An exposed leucine, set on a strand just ahead of an arginine-bearing loop, is the landmark of this site on a pyridoxamine 5'-phosphate oxidase family protein from Mumia. A three-helix minibinder of 79 residues closes around it and extends across the neighbouring strands.

Target sequence: MSSRALVTLDAVETKALLGTARVGHLAYQSHRGLDVTPVNYRLCGDTIYIRTVEDGTLAALAPGPAAVAFLVTYLDRLSQTGWSVKVRGKISAVDETVEIPDVDPEPWTGLPGTMLLALTIDEMTGRRVG

Starting binder: DDFDDDLFEEYFDLFESGEMSQEEFDEKTIALFADYYNELYIARGYDATDSSEEQADYMWDMLEEFLDYMEYYFLYYLQ

The predicted pose of the binder on its target:
């Protein structure tokens, strides 16, 4: 029989998976209602950091805190395996002097024309298939 | 005012065939849910005084339903 089953992951594995990816989808309230956009992120400690353009749609969330949800998925269509991590929490603008230790020698922070947002995690769930 | 199941299925077929990347599939299918939930939210009379926790619940429910669809198609539709 098939071994494919949906499994709810514990917090340790969920956080580990969240740390392996670099792109997710941020759900947030914009001036036009509910919106969702892909973002580059880095998990550092228990905080999700997102870099965005200063005059883009996400800039309206600053200074925060603003309620958001965040989703990261991985699918491998050939092996029919995958996982997802769903997050809810609060996002706020952060000081450009914050260091993100998991990037290359050049800091991920401080880039001209961009701003840094920090997403604090209120709840996180993970699931896996395969 | 109903979710477009047929369009979701079309996107899933393109993903399964390899014609659509996972990145594009996620973007398009999540957008379908975001558009649907936004219409429901507005129809319920979005209140400028809504708390951030109510907004978070709403967004959380949207992502949950998206995952339910994806998991159903992933587990059952391909087989």
């Amino acid at each position: 029989m098939s071994s494919r089953a949906l499994v709810t992951l514990d917090a340790v594995e969920t956080k580990a998976l969240l740390g392996t990816a670099r792109v997710g989808h941020l759900a947030y309230q914009s001036h036009r209602g509910l919106d969702v956009t892909p973002v580059n992120y880095r998990l550092c400690g228990d905080t999700i950091y997102i870099r965005t353009v200063e005059d883009g749609t996400l800039a309206a969330l600053a200074p925060g805190p603003a309620a958001v949800a965040f989703l990261v998925t991985y699918l491998d269509r050939l092996s029919q395996t995958g996982w997802s991590v769903k997050v809810r929490g609060k996002i706020s603008a952060v000081d450009e002097t914050v260091e993100i230790p998991d990037v290359d020698p050049e800091p991920w922070t401080g880039l001209p024309g961009t701003m840094l947002l920090a997403l604090t995690i209120d709840e996180m769930t993970g699931r896996r298939v395969g | 005012d109903d979710f477009d199941d047929d369009l979701f299925e079309e996107y899933f077929d393109l993903f399964e065939s390899g014609e659509m990347s996972q990145e594009e599939f996620d973007e398009k299918t999540i957008a379908l849910f975001a558009d649907y939930y936004n219409e429901l939210y507005i129809a319920r009379g979005y209140d400028a005084t809504d708390s951030s926790e109510e907004q978070a619940d709403y967004m959380w429910d949207m992502l949950e339903e998206f995952l339910d669809y994806m998991e159903y198609y992933f587990l059952y539709y391909l087989q």

The structures and outcomes here all come from a structural model, and are plausible but untested predictions.

The landmark is target Leu75, initially touched by binder Phe15, Gln22, Met70 and Phe74. Helix 3 supplies most of the contacts, lying over a hydrophobic strip bordered by target Lys86, Arg88 and Arg127. Every substitution is in the binder, and each trial is compared with the incumbent, the best design so far.

Trial 1, Ala34Leu + Glu64Asp + Leu67Lys, probably lowers affinity for the target. On helix 3, the shorter Asp64 keeps the salt bridge to target Lys86 but loses the one to Arg127. Lys67 gives up leucine's packing on target Leu71, Lys86 and Arg127 and brings a positive charge near that arginine. These costs seem to outweigh the new packing of binder Leu34, on helix 2, against target Leu34 and Asp35.

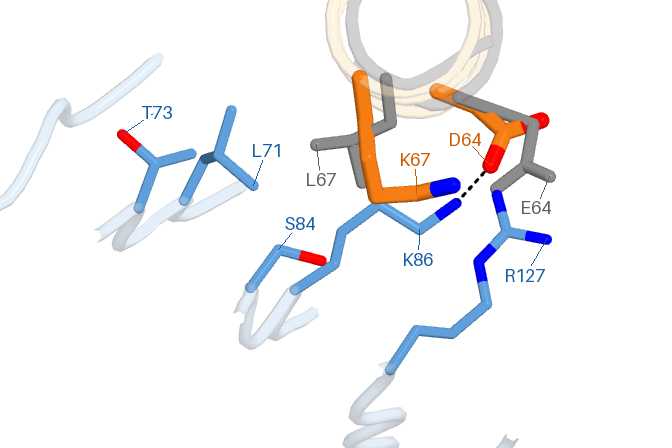
Leu67Lys and Glu64Asp near target Leu71, Lys86 and Arg127, with old side chains in gray, new ones in orange and target residues in blue. Only one of the repeated predictions is pictured each time, with dashes for its possible hydrogen bonds; a bond that most other predictions lack is treated as absent in the text.

For trial 2, Gly18Ala + Ala56Trp, the predicted outcome is a large loss of affinity. The model cannot place the binder reliably, so there are no new contacts to read. Gly18, in a loop, only grazes target Arg77, as Ala56 on helix 3 does target Ala67 and Arg88. Tryptophan may be too large for that gap, or the loop may need glycine's flexibility.

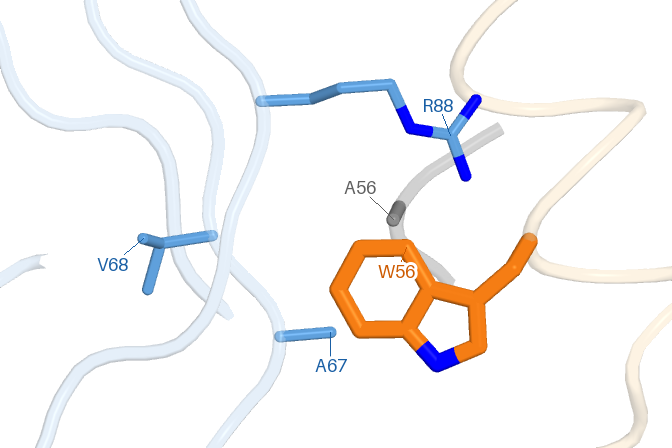
Ala56Trp, laid onto the incumbent's pose, beside target Ala67, Val68 and Arg88.

Trial 3, Glu16Ala + Leu75Phe, appears in the model to compromise binding. Helix 1 loses its backbone hydrogen bond from position 16 to target Arg77. At the end of helix 3, the new phenylalanine adds target Ala5 and Leu6 to the existing contacts with Arg4 and Val129. However, binder Phe74 loses its backbone bond to Arg4, and binder Phe15 leaves target Leu75. The extra ring contacts may come at the expense of the neighbours' fit.

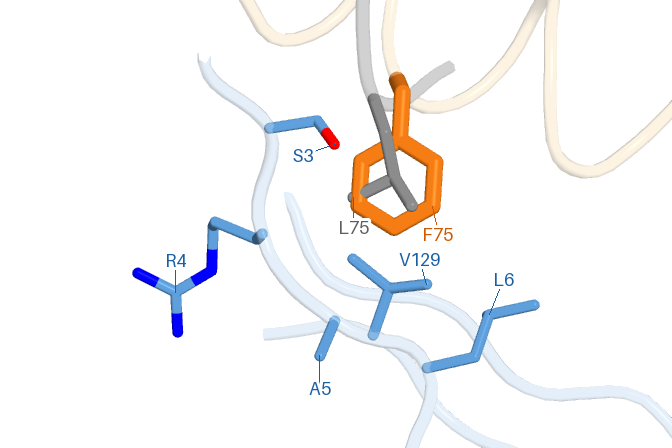
Leu75Phe against target Arg4, Ala5, Leu6 and Val129.

With Met59Leu + Glu71Ile + Gln79Arg applied in trial 4, predicted binding is roughly maintained, and the incumbent stays. Leu59 keeps methionine's packing on target Ala27, Tyr28 and Leu34, missing only Val68. Ile71 still touches target Leu6 but cannot form the salt bridge to Arg127, and the terminal Arg79 makes no lasting contact. That bridge looks dispensable in this combination, perhaps because binder Glu64 and Asp68 also serve Arg127.

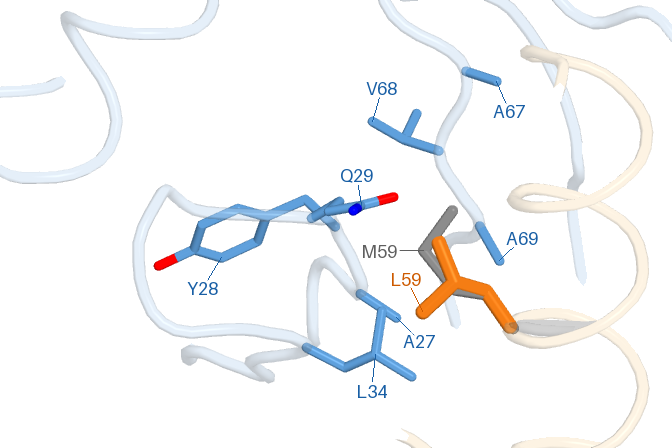
Met59Leu among target Ala27, Tyr28, Leu34 and Val68.

In trial 5, Glu27His + Asn38Phe, the modelled interface is likely far worse than the incumbent's, and no dependable pose emerges. Both positions lie on helix 2. Glu27 only brushes target His25, whereas Asn38 packs on target Gly33 and Leu34 and hydrogen bonds to the latter's backbone. A phenyl ring cannot make that bond and needs more room, which makes it the likelier cause.

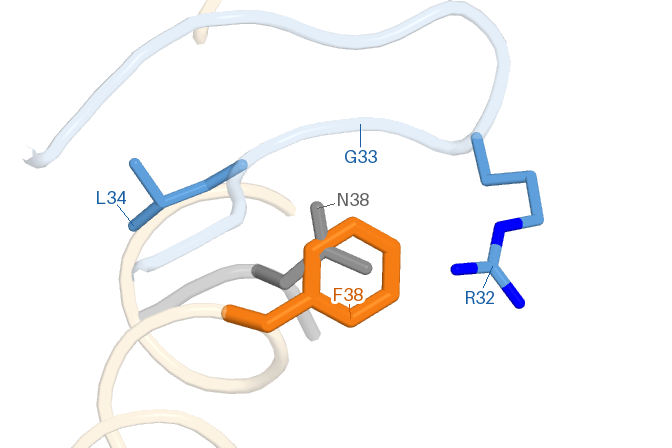
Asn38Phe, laid onto the incumbent's pose, beside target Arg32, Gly33 and Leu34.

With Tyr37Asn + Met62Asp + Leu78Arg in trial 6, the binder likely ranks far below the incumbent, again without a trustworthy pose. Binder Tyr37 and Leu78 have only glancing contacts, with target Leu34 and Gln80 respectively. Met62, on helix 3, rests on target Leu34 and Val36. Burying a carboxylate against those nonpolar side chains would be costly, though the other substitutions may contribute.

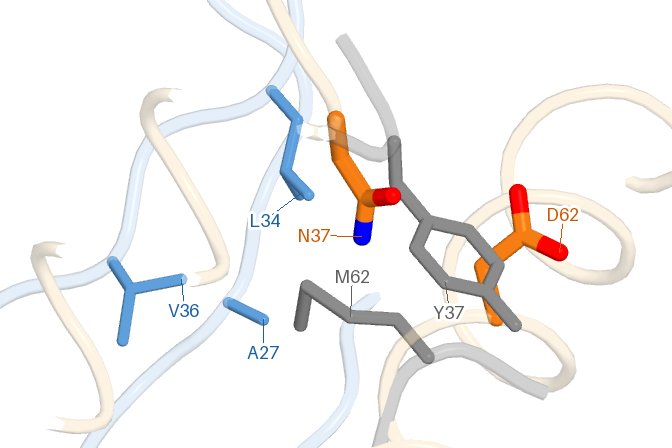
Met62Asp and Tyr37Asn near target Ala27, Leu34 and Val36.

Per the model, trial 7, Ala34Glu + Trp60Lys, probably lowers affinity sharply. Trp60 on helix 3 spreads across target Lys86, Val87, Arg88, Glu123 and Thr125, while Lys60 touches only Ala67. Glu34 puts a negative charge near target Asp35. The binder shifts, and its Asp26 loses a hydrogen bond to target Thr73. An indole can lie flat on the long stems of charged residues, a role that a slender, positive lysine seems unable to fill.

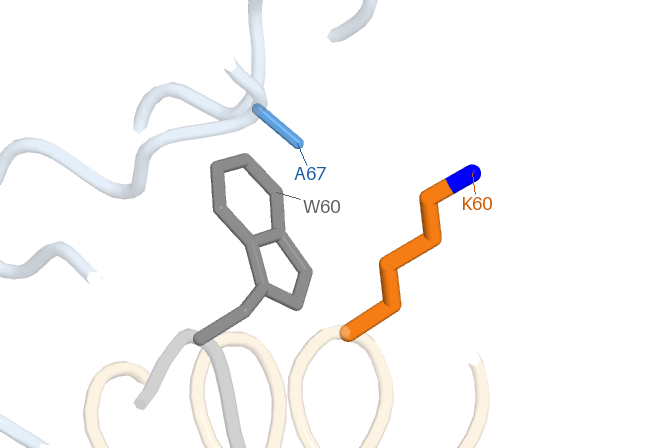
Trp60Lys near target Ala67, with the old binder laid onto the new pose.

For trial 8, Gln22Asn + Tyr46Phe + Glu64Gln, the prediction is essentially no change in affinity, so the incumbent stands. On helix 2, Asn22 keeps a hydrogen bond to the backbone of target Leu75 but loses glutamine's packing and its bonds to Thr73. Gln64 exchanges two salt bridges for a hydrogen bond and packing with target Lys86. Loop position 46 stays clear of the target. A neutral polar group of the same length apparently can stand in for Glu64.

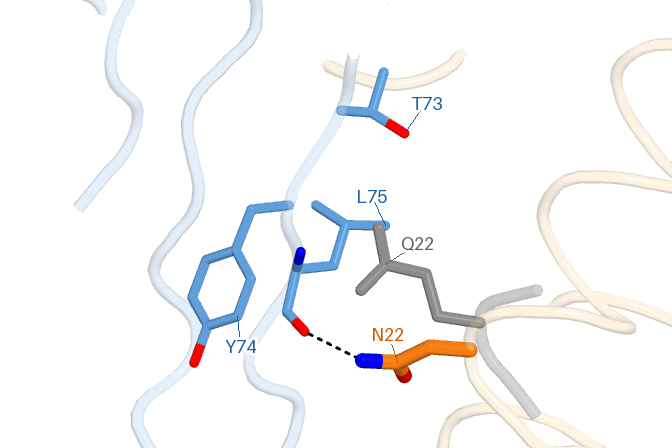
Gln22Asn beside target Thr73, Tyr74 and Leu75.

Trial 9, Asp2Glu + Phe15Trp, appears to boost predicted binding and becomes the incumbent. Position 2 has no steady contact with either side chain. Trp15, on helix 1, packs on target Leu75 and Arg77 as phenylalanine does, and its broader ring may cover them better, although the substitutions are not tested apart. Binder Leu75 gains a backbone hydrogen bond to target Arg4, while binder Gln22 and Asp26 lose bonds to target Leu75 and Thr73.

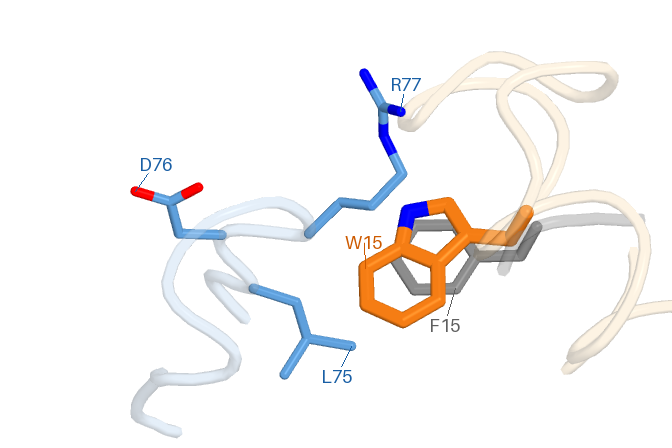
Phe15Trp against target Leu75, Asp76 and Arg77.

With Ala56His + Phe74Trp applied in trial 10, modelled binding is reduced. His56 adds packing on target Arg88 and Gly89 and hydrogen bonds to the backbone of Val68 and Gly89, but binder Glu53 loses its salt bridge to target Lys90. Trp74 retains the packing on target Leu75, Gln80, Thr81 and Val129, yet binder positions 74 and 75 both lose their backbone bonds to target Arg4. The larger rings may nudge helix 3 out of its preferred seat.

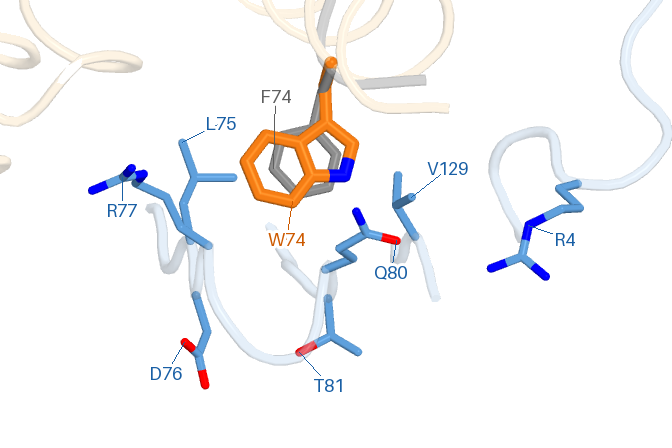
Phe74Trp among target Arg4, Leu75, Gln80, Thr81 and Val129.

Trial 11, Ser17Glu + Phe25Val + Met59Val, gives a predicted interface much poorer than the incumbent's. Val59 still packs on target Ala27, Tyr28 and Leu34, position 17 stays out of contact, and position 25 loses only a faint touch on target Leu75. The contacts do little to explain so large a drop. Valine is a poor helix former, and shrinking Phe25 may also loosen the binder's own core.

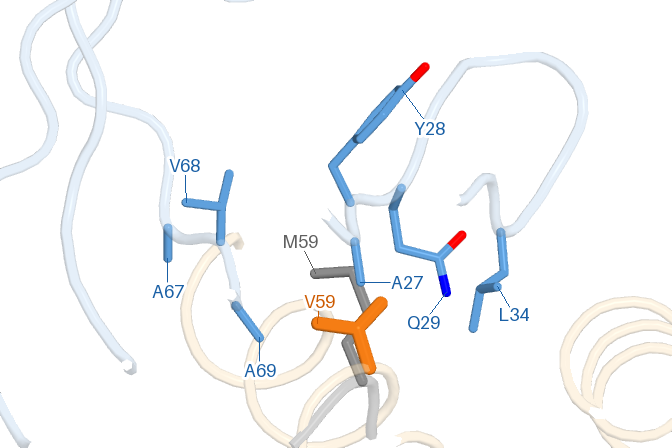
Met59Val among target Ala27, Tyr28 and Leu34.

With Trp60Lys + Leu75Trp + Gln79Tyr in trial 12, the binder is expected to rank far below the incumbent. Lys60 again reaches only target Ala67, the pose shifts, and binder Glu53 loses its salt bridges to target Arg88 and Lys90. Trp75 leaves target Arg4 and Ala5 for a patch including Leu6, Trp83 and Ser84, and Tyr79 meets target Val129. Both Trp60Lys trials displace the binder, suggesting that the indole anchors it, though neither isolates that substitution.

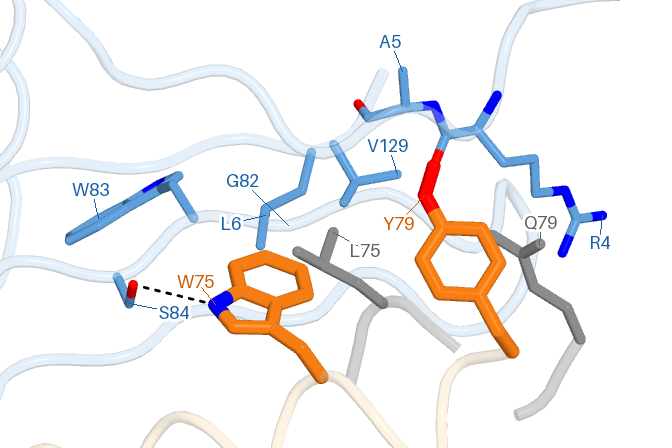
Leu75Trp and Gln79Tyr near target Leu6, Trp83, Ser84 and Val129, with the old binder laid onto the new pose.

According to the model, trial 13, Ala56Ser + Phe74Lys, probably weakens affinity a great deal. Ser56 trades packing on target Ala67 for a hydrogen bond to Arg88, and binder Glu53 loses both salt bridges. Lys74 keeps only target Leu75, giving up Gln80, Thr81, Val129 and the backbone bond to Arg4. A flexible, charged chain seems a poor replacement for a ring that spans this recess.

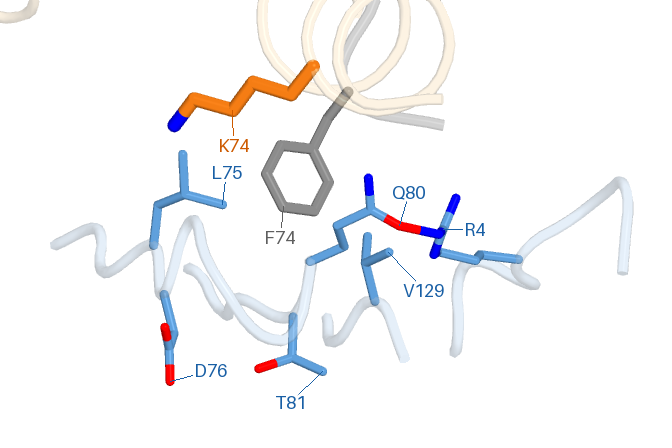
Phe74Lys near target Arg4, Leu75, Gln80, Thr81 and Val129.

The predicted outcome of trial 14, Phe25Asn + Glu64Tyr + Glu71Asn, is a severe loss of affinity, with no credible pose. Two acids leave helix 3 together: Glu64, which pairs with target Lys86 and Arg127, and Glu71, which pairs with Arg127 and touches Leu6. Each is replaced without net cost in an earlier trial, so the double loss, the bulk of tyrosine, or a polar residue at the possibly structural position 25 could be responsible.

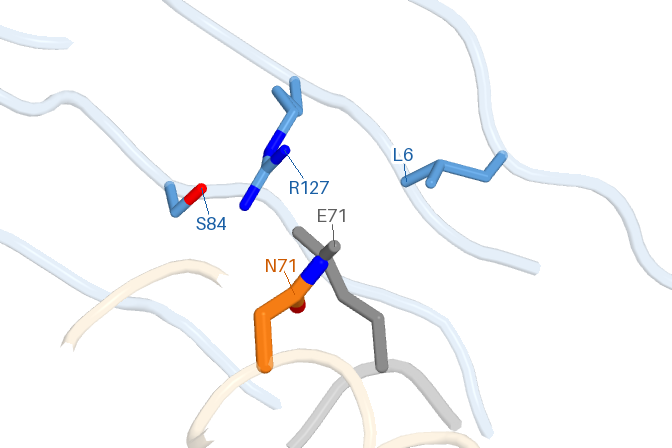
Glu71Asn, laid onto the incumbent's pose, near target Leu6, Ser84 and Arg127.

Trial 15, Gln22Phe + Ala48Phe + Leu78Met, appears to strengthen modelled binding and is carried forward as the incumbent. Gln22 has by now only a marginal contact with target Leu75, whereas Phe22 packs along Thr73, Tyr74 and Leu75. In the binder's tail, Met78 packs on target Arg77 and Gln80 and makes a backbone hydrogen bond to Arg4. Binder Asp26 gains bonds to target His25 and Thr73, while Phe48 has no steady contact. Fuller nonpolar coverage around the landmark is a reasonable explanation, with the credit unresolved.

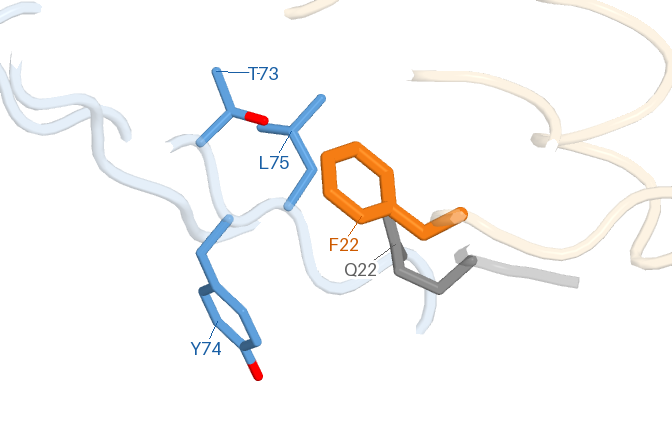
Gln22Phe against target Thr73, Tyr74 and Leu75.

With Phe22Ile + Glu64Arg + Phe74Val applied in trial 16, predicted binding is greatly reduced. Both smaller, branched side chains retain only target Leu75: position 22 loses Thr73 and Tyr74, and position 74 loses Arg4, Gln80, Thr81 and Val129. Arg64 replaces two salt bridges with a like charge that hardly reaches target Lys86. Lost coverage and lost charge pairing probably both count.

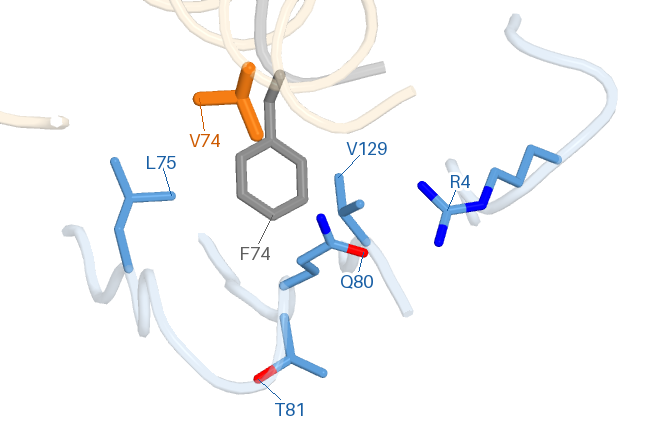
Phe74Val near target Arg4, Leu75, Gln80, Thr81 and Val129.

In trial 17, Glu27Tyr + Ile30Leu + Glu64Ile, the computed interface is likely far worse than the incumbent's. Helix 2 gains contacts, with Tyr27 extending from target His25 to Val36 and Pro38, and Leu30 adding target Leu71. Ile64, however, loses both salt bridges, and binder Leu67 no longer packs on target Arg127. Leaving that basic pair without a polar partner at position 64 may be the cost, or the new bulk may crowd helix 2.

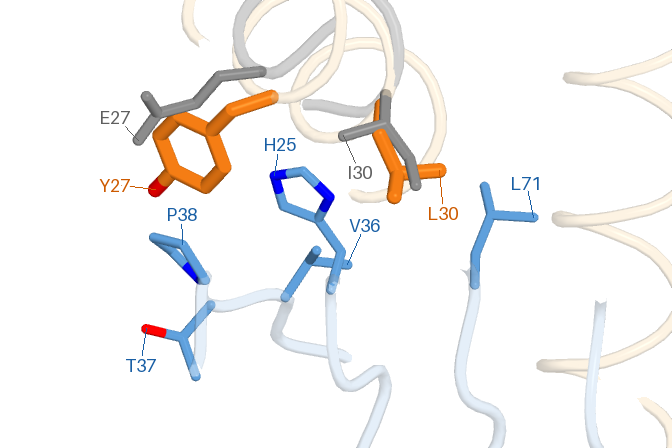
Ile30Leu and Glu27Tyr against target His25, Val36, Pro38 and Leu71.

With Phe22Leu + Glu27Asp + Thr29Ser in trial 18, the binder likely ranks alongside the incumbent, which is retained. Leu22 keeps target Tyr74 and Leu75 but loses Thr73. Asp27 adds target Pro38 to its contact with His25, and position 29 remains out of contact. Leucine apparently covers enough of the strand here, suggesting that position 22 need not be aromatic.

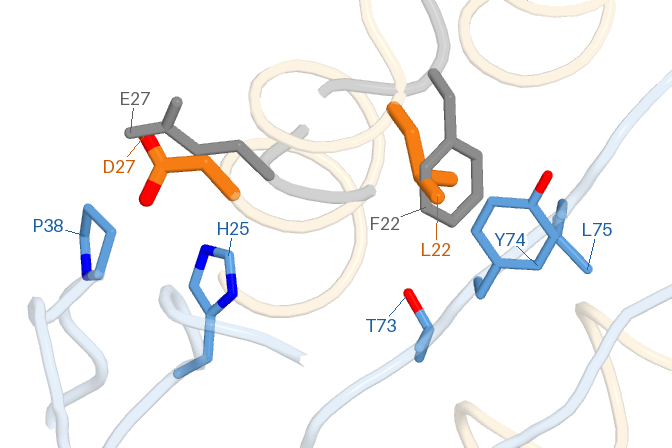
Phe22Leu and Glu27Asp near target His25, Pro38, Tyr74 and Leu75.

The best design overall is that of trial 15, carrying Asp2Glu + Phe15Trp + Gln22Phe + Ala48Phe + Leu78Met. It is predicted to bind far better than the start, with a confidently modelled interface.

Its sequence is: DEFDDDLFEEYFDLWESGEMSFEEFDEKTIALFADYYNELYIARGYDFTDSSEEQADYMWDMLEEFLDYMEYYFLYYMQ

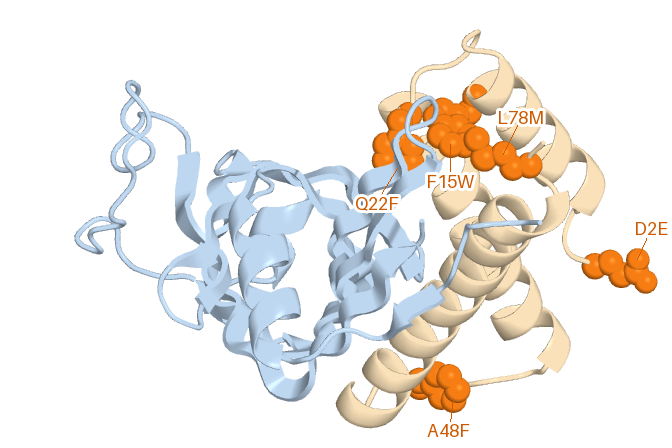
The whole final complex, with the target in pale blue, the binder in pale orange and side chains that differ from the start as orange spheres.

The predictions favor a binder that surrounds target Leu75 and its neighbours with large nonpolar side chains: Trp15, Phe22 or perhaps leucine, Met70, Phe74 and Met78, with backbone hydrogen bonds to target Arg4. Along helix 3, they favor Trp60 lying over target Lys86 and Arg88, methionine or leucine at 59, and hydrophobic residues at 62, 63, 66 and 67 over the strip containing target Leu34 and Leu71. The basic border suits acids at binder positions 57, 64 and 71, with glutamine apparently acceptable at 64. On helix 2, the favored design keeps Asp26 and Asn38 for hydrogen bonding and Ile30 for packing.

Since every trial combines substitutions, the warnings are inferences. The predictions disfavor lysine at binder positions 60, 67 and 74, acids at 34 and 62, and arginine or hydrophobic residues at 64. They also disfavor shrinking Phe25 or Phe74, and putting larger rings at 38, 56, 74 or 75, where added bulk seems to disturb the fit even when it brings new contacts.